Substitutions in a nanobody against a bacterial DUF3891 protein

A methionine on one of the target's helices lay beneath a cluster of hydrophobic side chains from the starting nanobody's first binding loop, CDR1. The target was a bacterial DUF3891 domain-containing protein, possibly just one domain of it. All structures and outcomes here came from computational prediction, and real binding may differ.

Target sequence: MIRQETATDWVLITHPDHARLAGRFADAWGNDRFARPEPYQDIRYAVYHHDDGWLARDAAPSLTPAGLPEAFTRTLVGAYSAFEEIDLPAYLAVRARATAEVAEVNPYAGILVSMHTYNLLSEQADLDSIRPEHRDAHARFLDEQKSWQQETAARLGAAPEALLRGFEFLQCCDNLSLIVCSGYEQPRTLRHTHPDADGVRHTIRCAPAGADTYTLDPWPLAPDKLELEIPCRQVPKAEATTTGAFRAAFAAAPVATRRVTLRRAAA

Starting nanobody: QVQLQESGGGLVQPGGSLRLSCAASGTFFFLLRLGWYRQAPGKERELVASISFNGDTKYAESVEGRFTISRDNVKNTLYLQMNSLKPEDTAMYYCRDILSGSWGQGTQVTVSS

Computed backbone of the complex, before any changes:
Amino acid sequence: MIRQETATDWVLITHPDHARLAGRFADAWGNDRFARPEPYQDIRYAVYHHDDGWLARDAAPSLTPAGLPEAFTRTLVGAYSAFEEIDLPAYLAVRARATAEVAEVNPYAGILVSMHTYNLLSEQADLDSIRPEHRDAHARFLDEQKSWQQETAARLGAAPEALLRGFEFLQCCDNLSLIVCSGYEQPRTLRHTHPDADGVRHTIRCAPAGADTYTLDPWPLAPDKLELEIPCRQVPKAEATTTGAFRAAFAAAPVATRRVTLRRAAA
Amino acid sequence: QVQLQESGGGLVQPGGSLRLSCAASGTFFFLLRLGWYRQAPGKERELVASISFNGDTKYAESVEGRFTISRDNVKNTLYLQMNSLKPEDTAMYYCRDILSGSWGQGTQVTVSS
């Protein structure tokens, strides 16, 4: 889940719905300055589905020992959580399932989801927080991902340069969606650099610009303004004091809509 | 399964420069966190510099400002530019895939006084 809150309610977005939002950014990407990456349909599938492995877990959500919904929050934007507070074997299982399910439908997209997971668990992870009993499982998982990526890319004849670009694009869309879904309140550069029509690479800056409104600079989208809706659920905090009560309240909560706007930065 | 091959070592005068290269194969180079380590006679291997996927760099205090780590994800090659070399920089230099722990065979750098 991705979690925001009000004074009285938890505001919750599922991982699959976040990934669909990331996919909507991918759909809007492309103008005279910034082209869509290729192979676009495979890359798009990866963006839309990179978190489908979370579907079952988000349908039966849990509370932390501190009584908070287990979730990605704005405090995790730009940082990956310390492993001492994560059940690493369970987390690895979710990530393995996400890759396997995507790869069953689209092996090319599966490579991109695997590369994304590898990066999260290597570059974005606090490796010193991994408990000693989990270090072998973590190392083995990373090695298995690398081997599977190479083997599958060779079988498909996938070009390394195209895979790199698709991976960068996936993480850019994912990062933007997490900023938006978490309601991140400060400016941040999106993941990676992105090539323009002349091959010059740019960092894209995302900045809050009012309630549920963000600017991108330079602007990579086809429309001058993008308005999107995100499914969410509001769960009263008073009804979510145990995991059982939380699950019942979440299941009963009507699906509501958050509206978000992306627009050009003011000149 | 990462295979690492260092080159560019040699004999150089104090104050001189060398550029070390490390060619990588057997995986997607652009995903790796890579580093240069060195081992002087009678000492343990020490980190000289590291570079992340995103290009974030770290340097040992003894080399900061004189050495530059870089990577070329098209050529699958890690570099160490070493300037203002000192006799204390004499060592066997190794590249490493930091997360797998894989090492290259090393290349000797000798700064003669």

Residues are numbered sequentially along each chain, without an antibody numbering scheme. At the start, the nanobody's Phe28, Phe30 and Leu31 all rested on that methionine, the target's Met115. Phe53 in CDR2 lay against the target's Glu123, while in CDR3 Asp97 formed a salt bridge with the target's Lys146 and Leu99 touched its Ser122. Each mutant was made from, and compared with, the current lead, meaning the best design up to that point.

1. With leucine in place of Phe28 in CDR1, the nanobody was expected to be a much weaker binder. The phenylalanine had lain against the target's Met115, Gln149, Ala153, Pro160 and Leu163, and the mutant could not be placed reliably on the target. Leucine is also hydrophobic, but it may be too small to cover a patch that suits a broad, flat ring. The starting design remained the current lead.

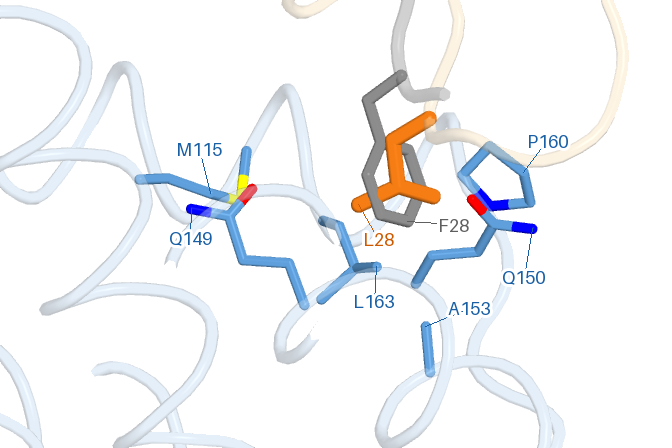
Leucine in place of Phe28 near the target's Met115, Gln149, Ala153, Pro160 and Leu163, with the old side chain gray, the new one orange and target residues blue. Only one of the repeated predictions is pictured each time, with dashes for its possible hydrogen bonds; some don't hold up in repeat predictions, and the text doesn't count them.

2. Leucine in place of Phe30, in the same loop, also gave a much weaker expected binder. Phe30 had covered the target's Met115 and Leu164. No trustworthy binding pose emerged without it, which suggested that this nonpolar surface needed the ring's size or shape. The substitution was dropped.

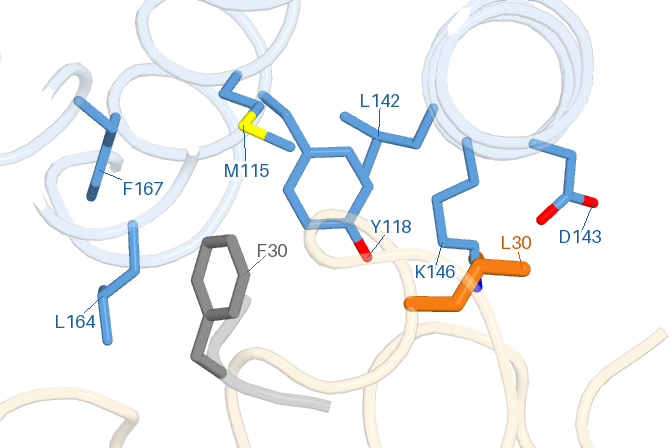
Leucine in place of Phe30, overlaid on the earlier pose, with the target's Met115, Tyr118, Leu164 and Phe167.

3. The next mutant carried tyrosine in place of Phe53 and valine in place of Leu99, and it was expected to be a stronger binder. Tyr53 kept the old ring's packing against the target's Glu123, Leu164, Phe167 and His192, along with a backbone hydrogen bond to Glu123, and added a hydrogen bond to the target's Glu168. Val99 touched the target's Ser122 as leucine had. Tyrosine's hydroxyl offered a plausible explanation, but neither substitution was tested alone. Both passed into the new current lead.

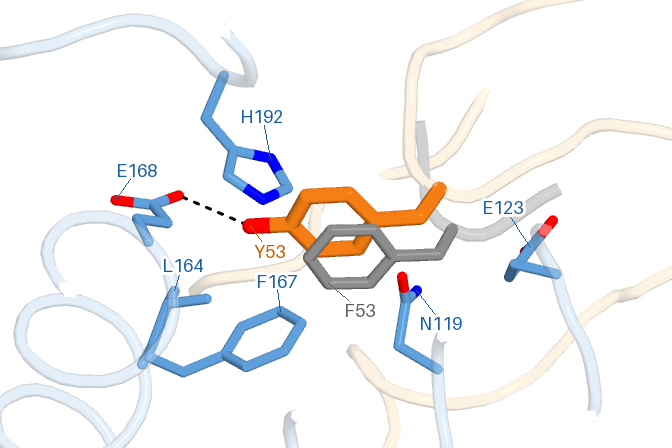
Tyrosine in place of Phe53, with the target's Glu123, Leu164, Phe167, Glu168 and His192.

4. A much weaker binder was expected from histidine in place of Ser52 in CDR2. The serine had only grazed the target's Glu123, yet the mutant's position on the target became uncertain. So light a contact did not explain the loss, though a bulky ring might have crowded the loop. Ser52 stayed.

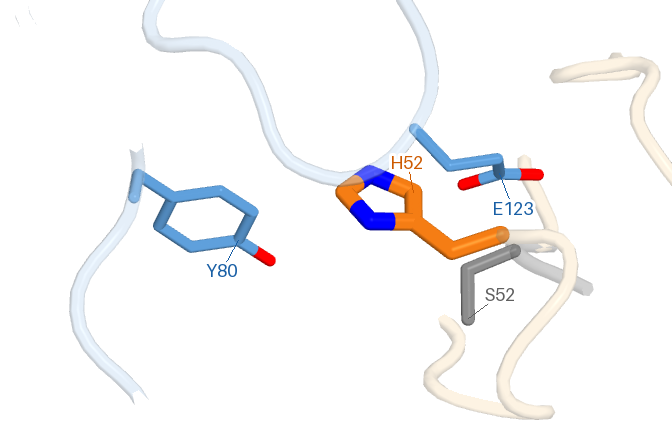
Histidine in place of Ser52, overlaid on the earlier pose, with the target's Tyr80 and Glu123.

5. Asparagine in place of Gly26 in CDR1 was expected to make a far weaker binder. Glycine had merely brushed the target's Gln150, and the mutant had no dependable pose to inspect. Glycine allows backbone shapes that are harder for other residues, so it may have helped position the nearby phenylalanines. It was retained.

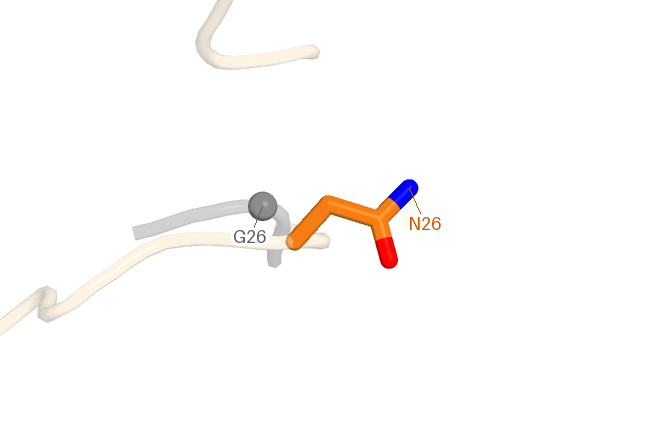
Asparagine in place of Gly26, with no target residue close enough to be drawn.

6. When valine stood in place of Phe30, the expectation was again a much weaker binder. In the current lead, the ring reached the target's Phe167 as well as Met115 and Leu164. The valine mutant could not be docked convincingly, probably because its short, branched side chain could not span that surface. The current lead was unchanged.

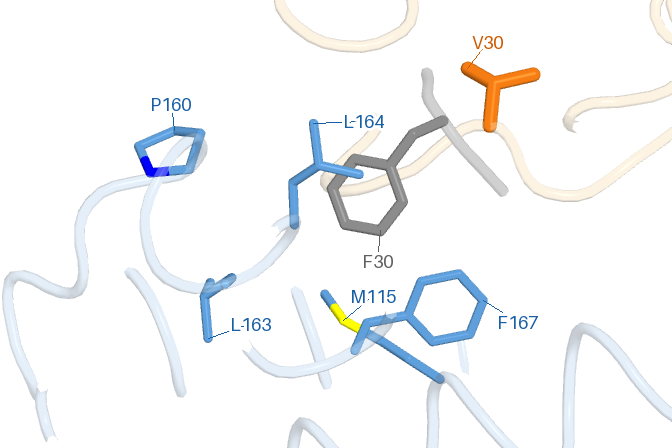
Valine in place of Phe30, overlaid on the earlier pose, with the target's Met115, Leu163, Leu164 and Phe167.

7. Methionine in place of Phe30, together with glutamate in place of Arg33 in CDR1, produced a mutant expected to be a far weaker binder. Phe30 had sat on its hydrophobic patch and Arg33 against the target's Glu123, but the mutant's pose was unreliable. Methionine removed the ring, and glutamate could have put one negative charge beside another. Either might have been responsible, and neither was kept.

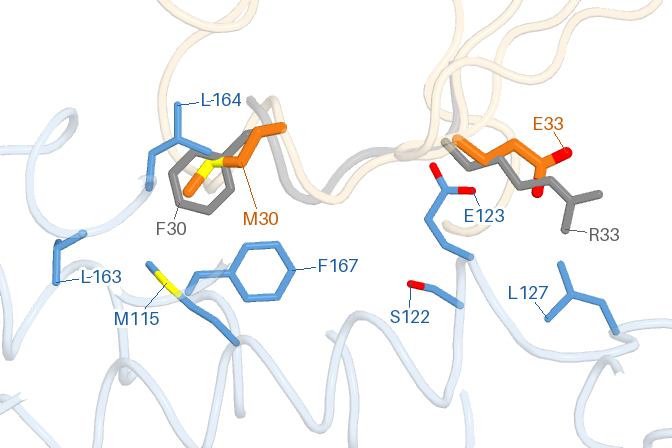
Methionine in place of Phe30 and glutamate in place of Arg33, overlaid on the earlier pose, with the target's Met115, Glu123, Leu164 and Phe167.

8. With methionine in place of Leu34 in CDR1, the design was expected to be a stronger binder. Neither side chain made lasting contact with the target. However, the nanobody's Leu32 now packed against the target's Tyr118, and Arg33 gained a salt bridge and a backbone hydrogen bond to the target's Glu123. Methionine probably acted indirectly, by adjusting how the loop sat. This mutant became the current lead.

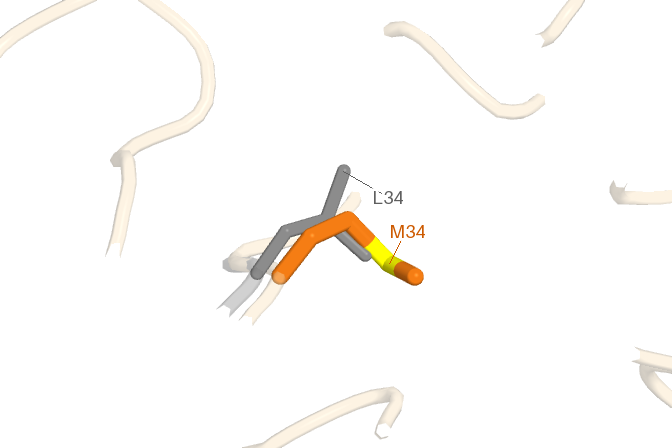
Methionine in place of Leu34, with no target residue near enough to appear.

9. Asparagine in place of Arg33 left a much weaker expected binder. Arginine had engaged the target's Glu123 through packing, a salt bridge and a backbone hydrogen bond, whereas the mutant yielded no credible pose. Being short and neutral, asparagine could supply neither the reach nor the charge that this acidic residue seemed to favor. Arg33 stayed.

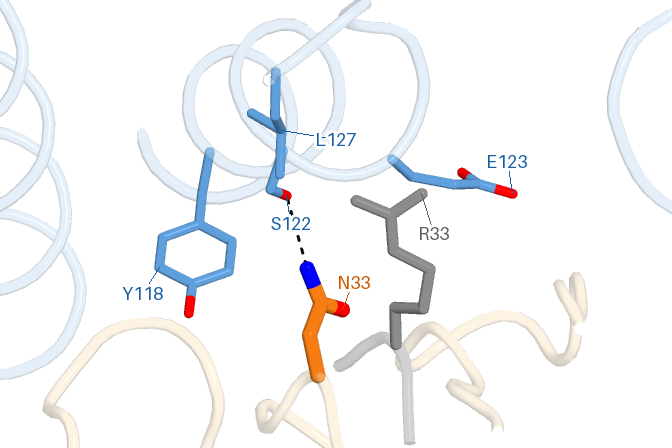
Asparagine in place of Arg33, with the target's Tyr118, Ser122, Glu123 and Leu127.

10. The mutant with lysine in place of Tyr53 was expected to be a far weaker binder. As modelled in the current lead, tyrosine lay against the target's Asn119, Glu123, Phe167 and His192 and hydrogen bonded to its Arg191. Lysine still touched Asn119 and Glu123, with a backbone hydrogen bond to the latter, but it lost the other contacts and brought a positive charge close to Arg191. The nanobody's Arg33 also lost its packing and backbone hydrogen bond with Glu123. Charge repulsion was a likely cause, and the lysine was discarded.

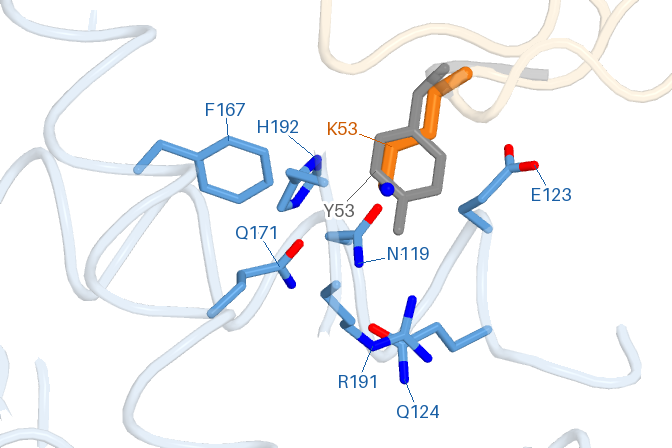
Lysine in place of Tyr53, with the target's Asn119, Glu123, Phe167, Arg191 and His192.

11. Combining histidine in place of Phe28 with leucine in place of Phe30 gave a design expected to be a much weaker binder. Both phenylalanines had covered the surface around the target's Met115, and no reliable pose survived their replacement. Histidine is smaller and more polar, but leucine at position 30 had already fared badly alone, so histidine's share was unknown. Both phenylalanines remained.

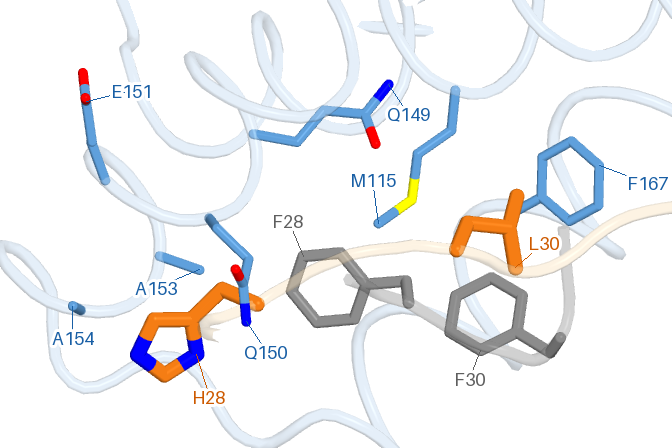
Histidine in place of Phe28 and leucine in place of Phe30, overlaid on the earlier pose, with the target's Met115, Gln149, Ala153 and Phe167.

12. Lysine in place of Arg33 was expected to give a weaker binder, though the drop was smaller than with asparagine. Despite its positive charge, lysine made only glancing contact with the target's Glu123 and lost the salt bridge and backbone hydrogen bond. Arginine's extra length and flat guanidinium group probably met the carboxylate better. The current lead stood.

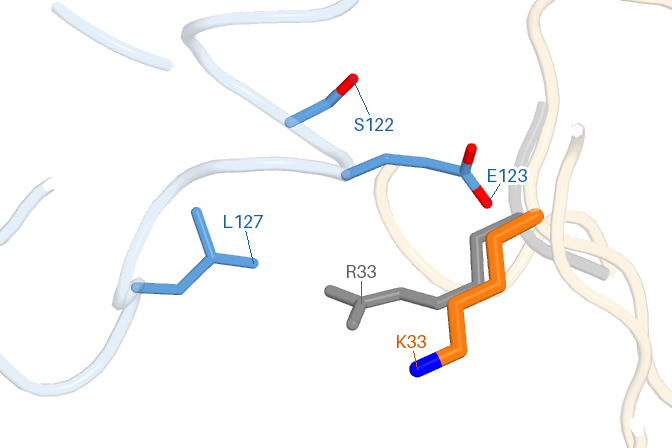
Lysine in place of Arg33, with the target's Ser122, Glu123 and Leu127.

13. From asparagine in place of Tyr53 came a stronger expected binder. Asn53 gave up the ring's contacts with the target's Phe167, Arg191 and His192, but it hydrogen bonded to the target's Asn119 and held Glu123 through packing and a backbone hydrogen bond. The nanobody's Asn54 gained a hydrogen bond to the backbone of His192, and Phe30 reached the target's Leu163, although Arg33 lost its backbone hydrogen bond to Glu123. A ring was evidently dispensable here, and a small neutral amide may have let the loops settle without lysine's repulsion. This became the current lead.

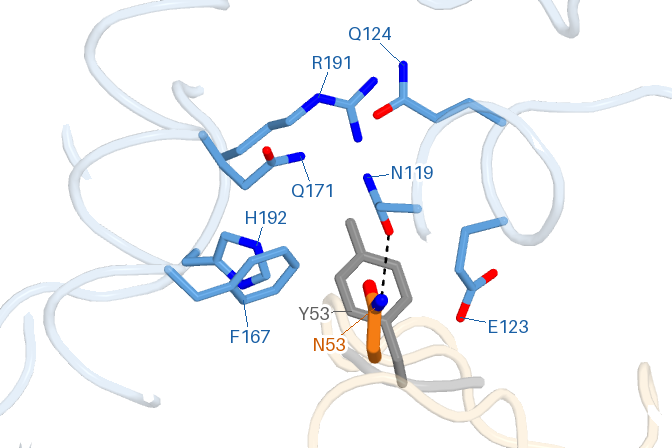
Asparagine in place of Tyr53, with the target's Asn119, Glu123, Arg191 and His192.

14. With tyrosine in place of Gly26, a much weaker binder was expected. Whereas glycine had hardly met the target's Gln150, tyrosine packed against its Lys146 and hydrogen bonded to its Gln149. The nanobody's Val2 also reached Lys146, and Thr27 formed hydrogen bonds to Gln150. Meanwhile, Phe30 lost the target's Leu163 and Phe167, and Asn54 lost its bond to His192. The new peripheral contacts apparently came at the expense of central ones, consistent with the loop needing glycine here. The substitution was not kept.

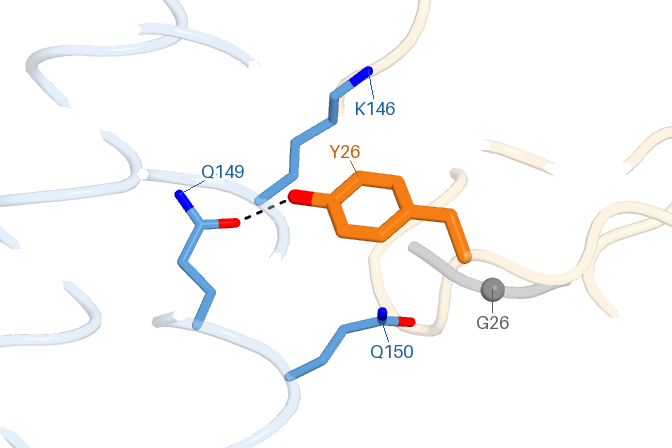
Tyrosine in place of Gly26, with the target's Lys146, Gln149 and Gln150.

The best design overall was mutant 13, with methionine in place of Leu34, asparagine in place of Phe53 and valine in place of Leu99. Its interface was predicted with confidence, and it was expected to be a far stronger binder than the starting nanobody.

Final nanobody: QVQLQESGGGLVQPGGSLRLSCAASGTFFFLLRMGWYRQAPGKERELVASISNNGDTKYAESVEGRFTISRDNVKNTLYLQMNSLKPEDTAMYYCRDIVSGSWGQGTQVTVSS

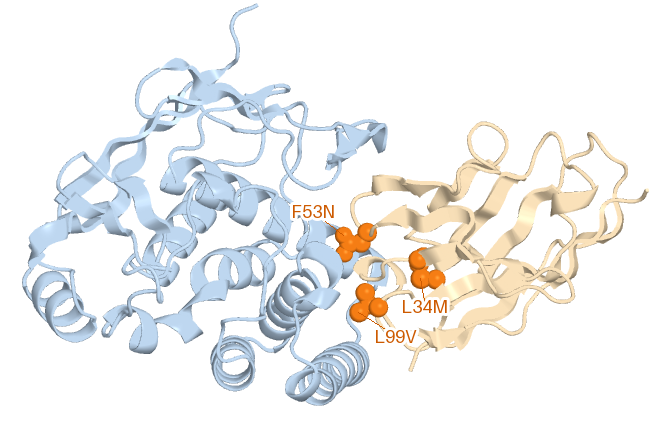
The whole final complex, with the target pale blue, the nanobody pale orange and the side chains that differ from the start as orange spheres.

Against this target, the predictions favored phenylalanine at nanobody positions 28 and 30, covering the hydrophobic surface around the target's Met115, Leu163 and Phe167. At the polar edge they favored arginine at 33, paired with the target's Glu123, and a small, neutral hydrogen-bonding residue at 53, facing the target's Asn119. Methionine at 34 appeared to help from outside the interface. Leu31 and Leu32 on the target's Tyr118, and Asp97 opposite its Lys146, also contributed contacts but were never varied, and Val99 was never tested alone.

The predictions argued against shrinking either CDR1 phenylalanine, replacing Arg33 even with lysine, or putting a positive charge at 53 near the target's Arg191. They also favored leaving Gly26 and Ser52 small, even though both made little contact with the target.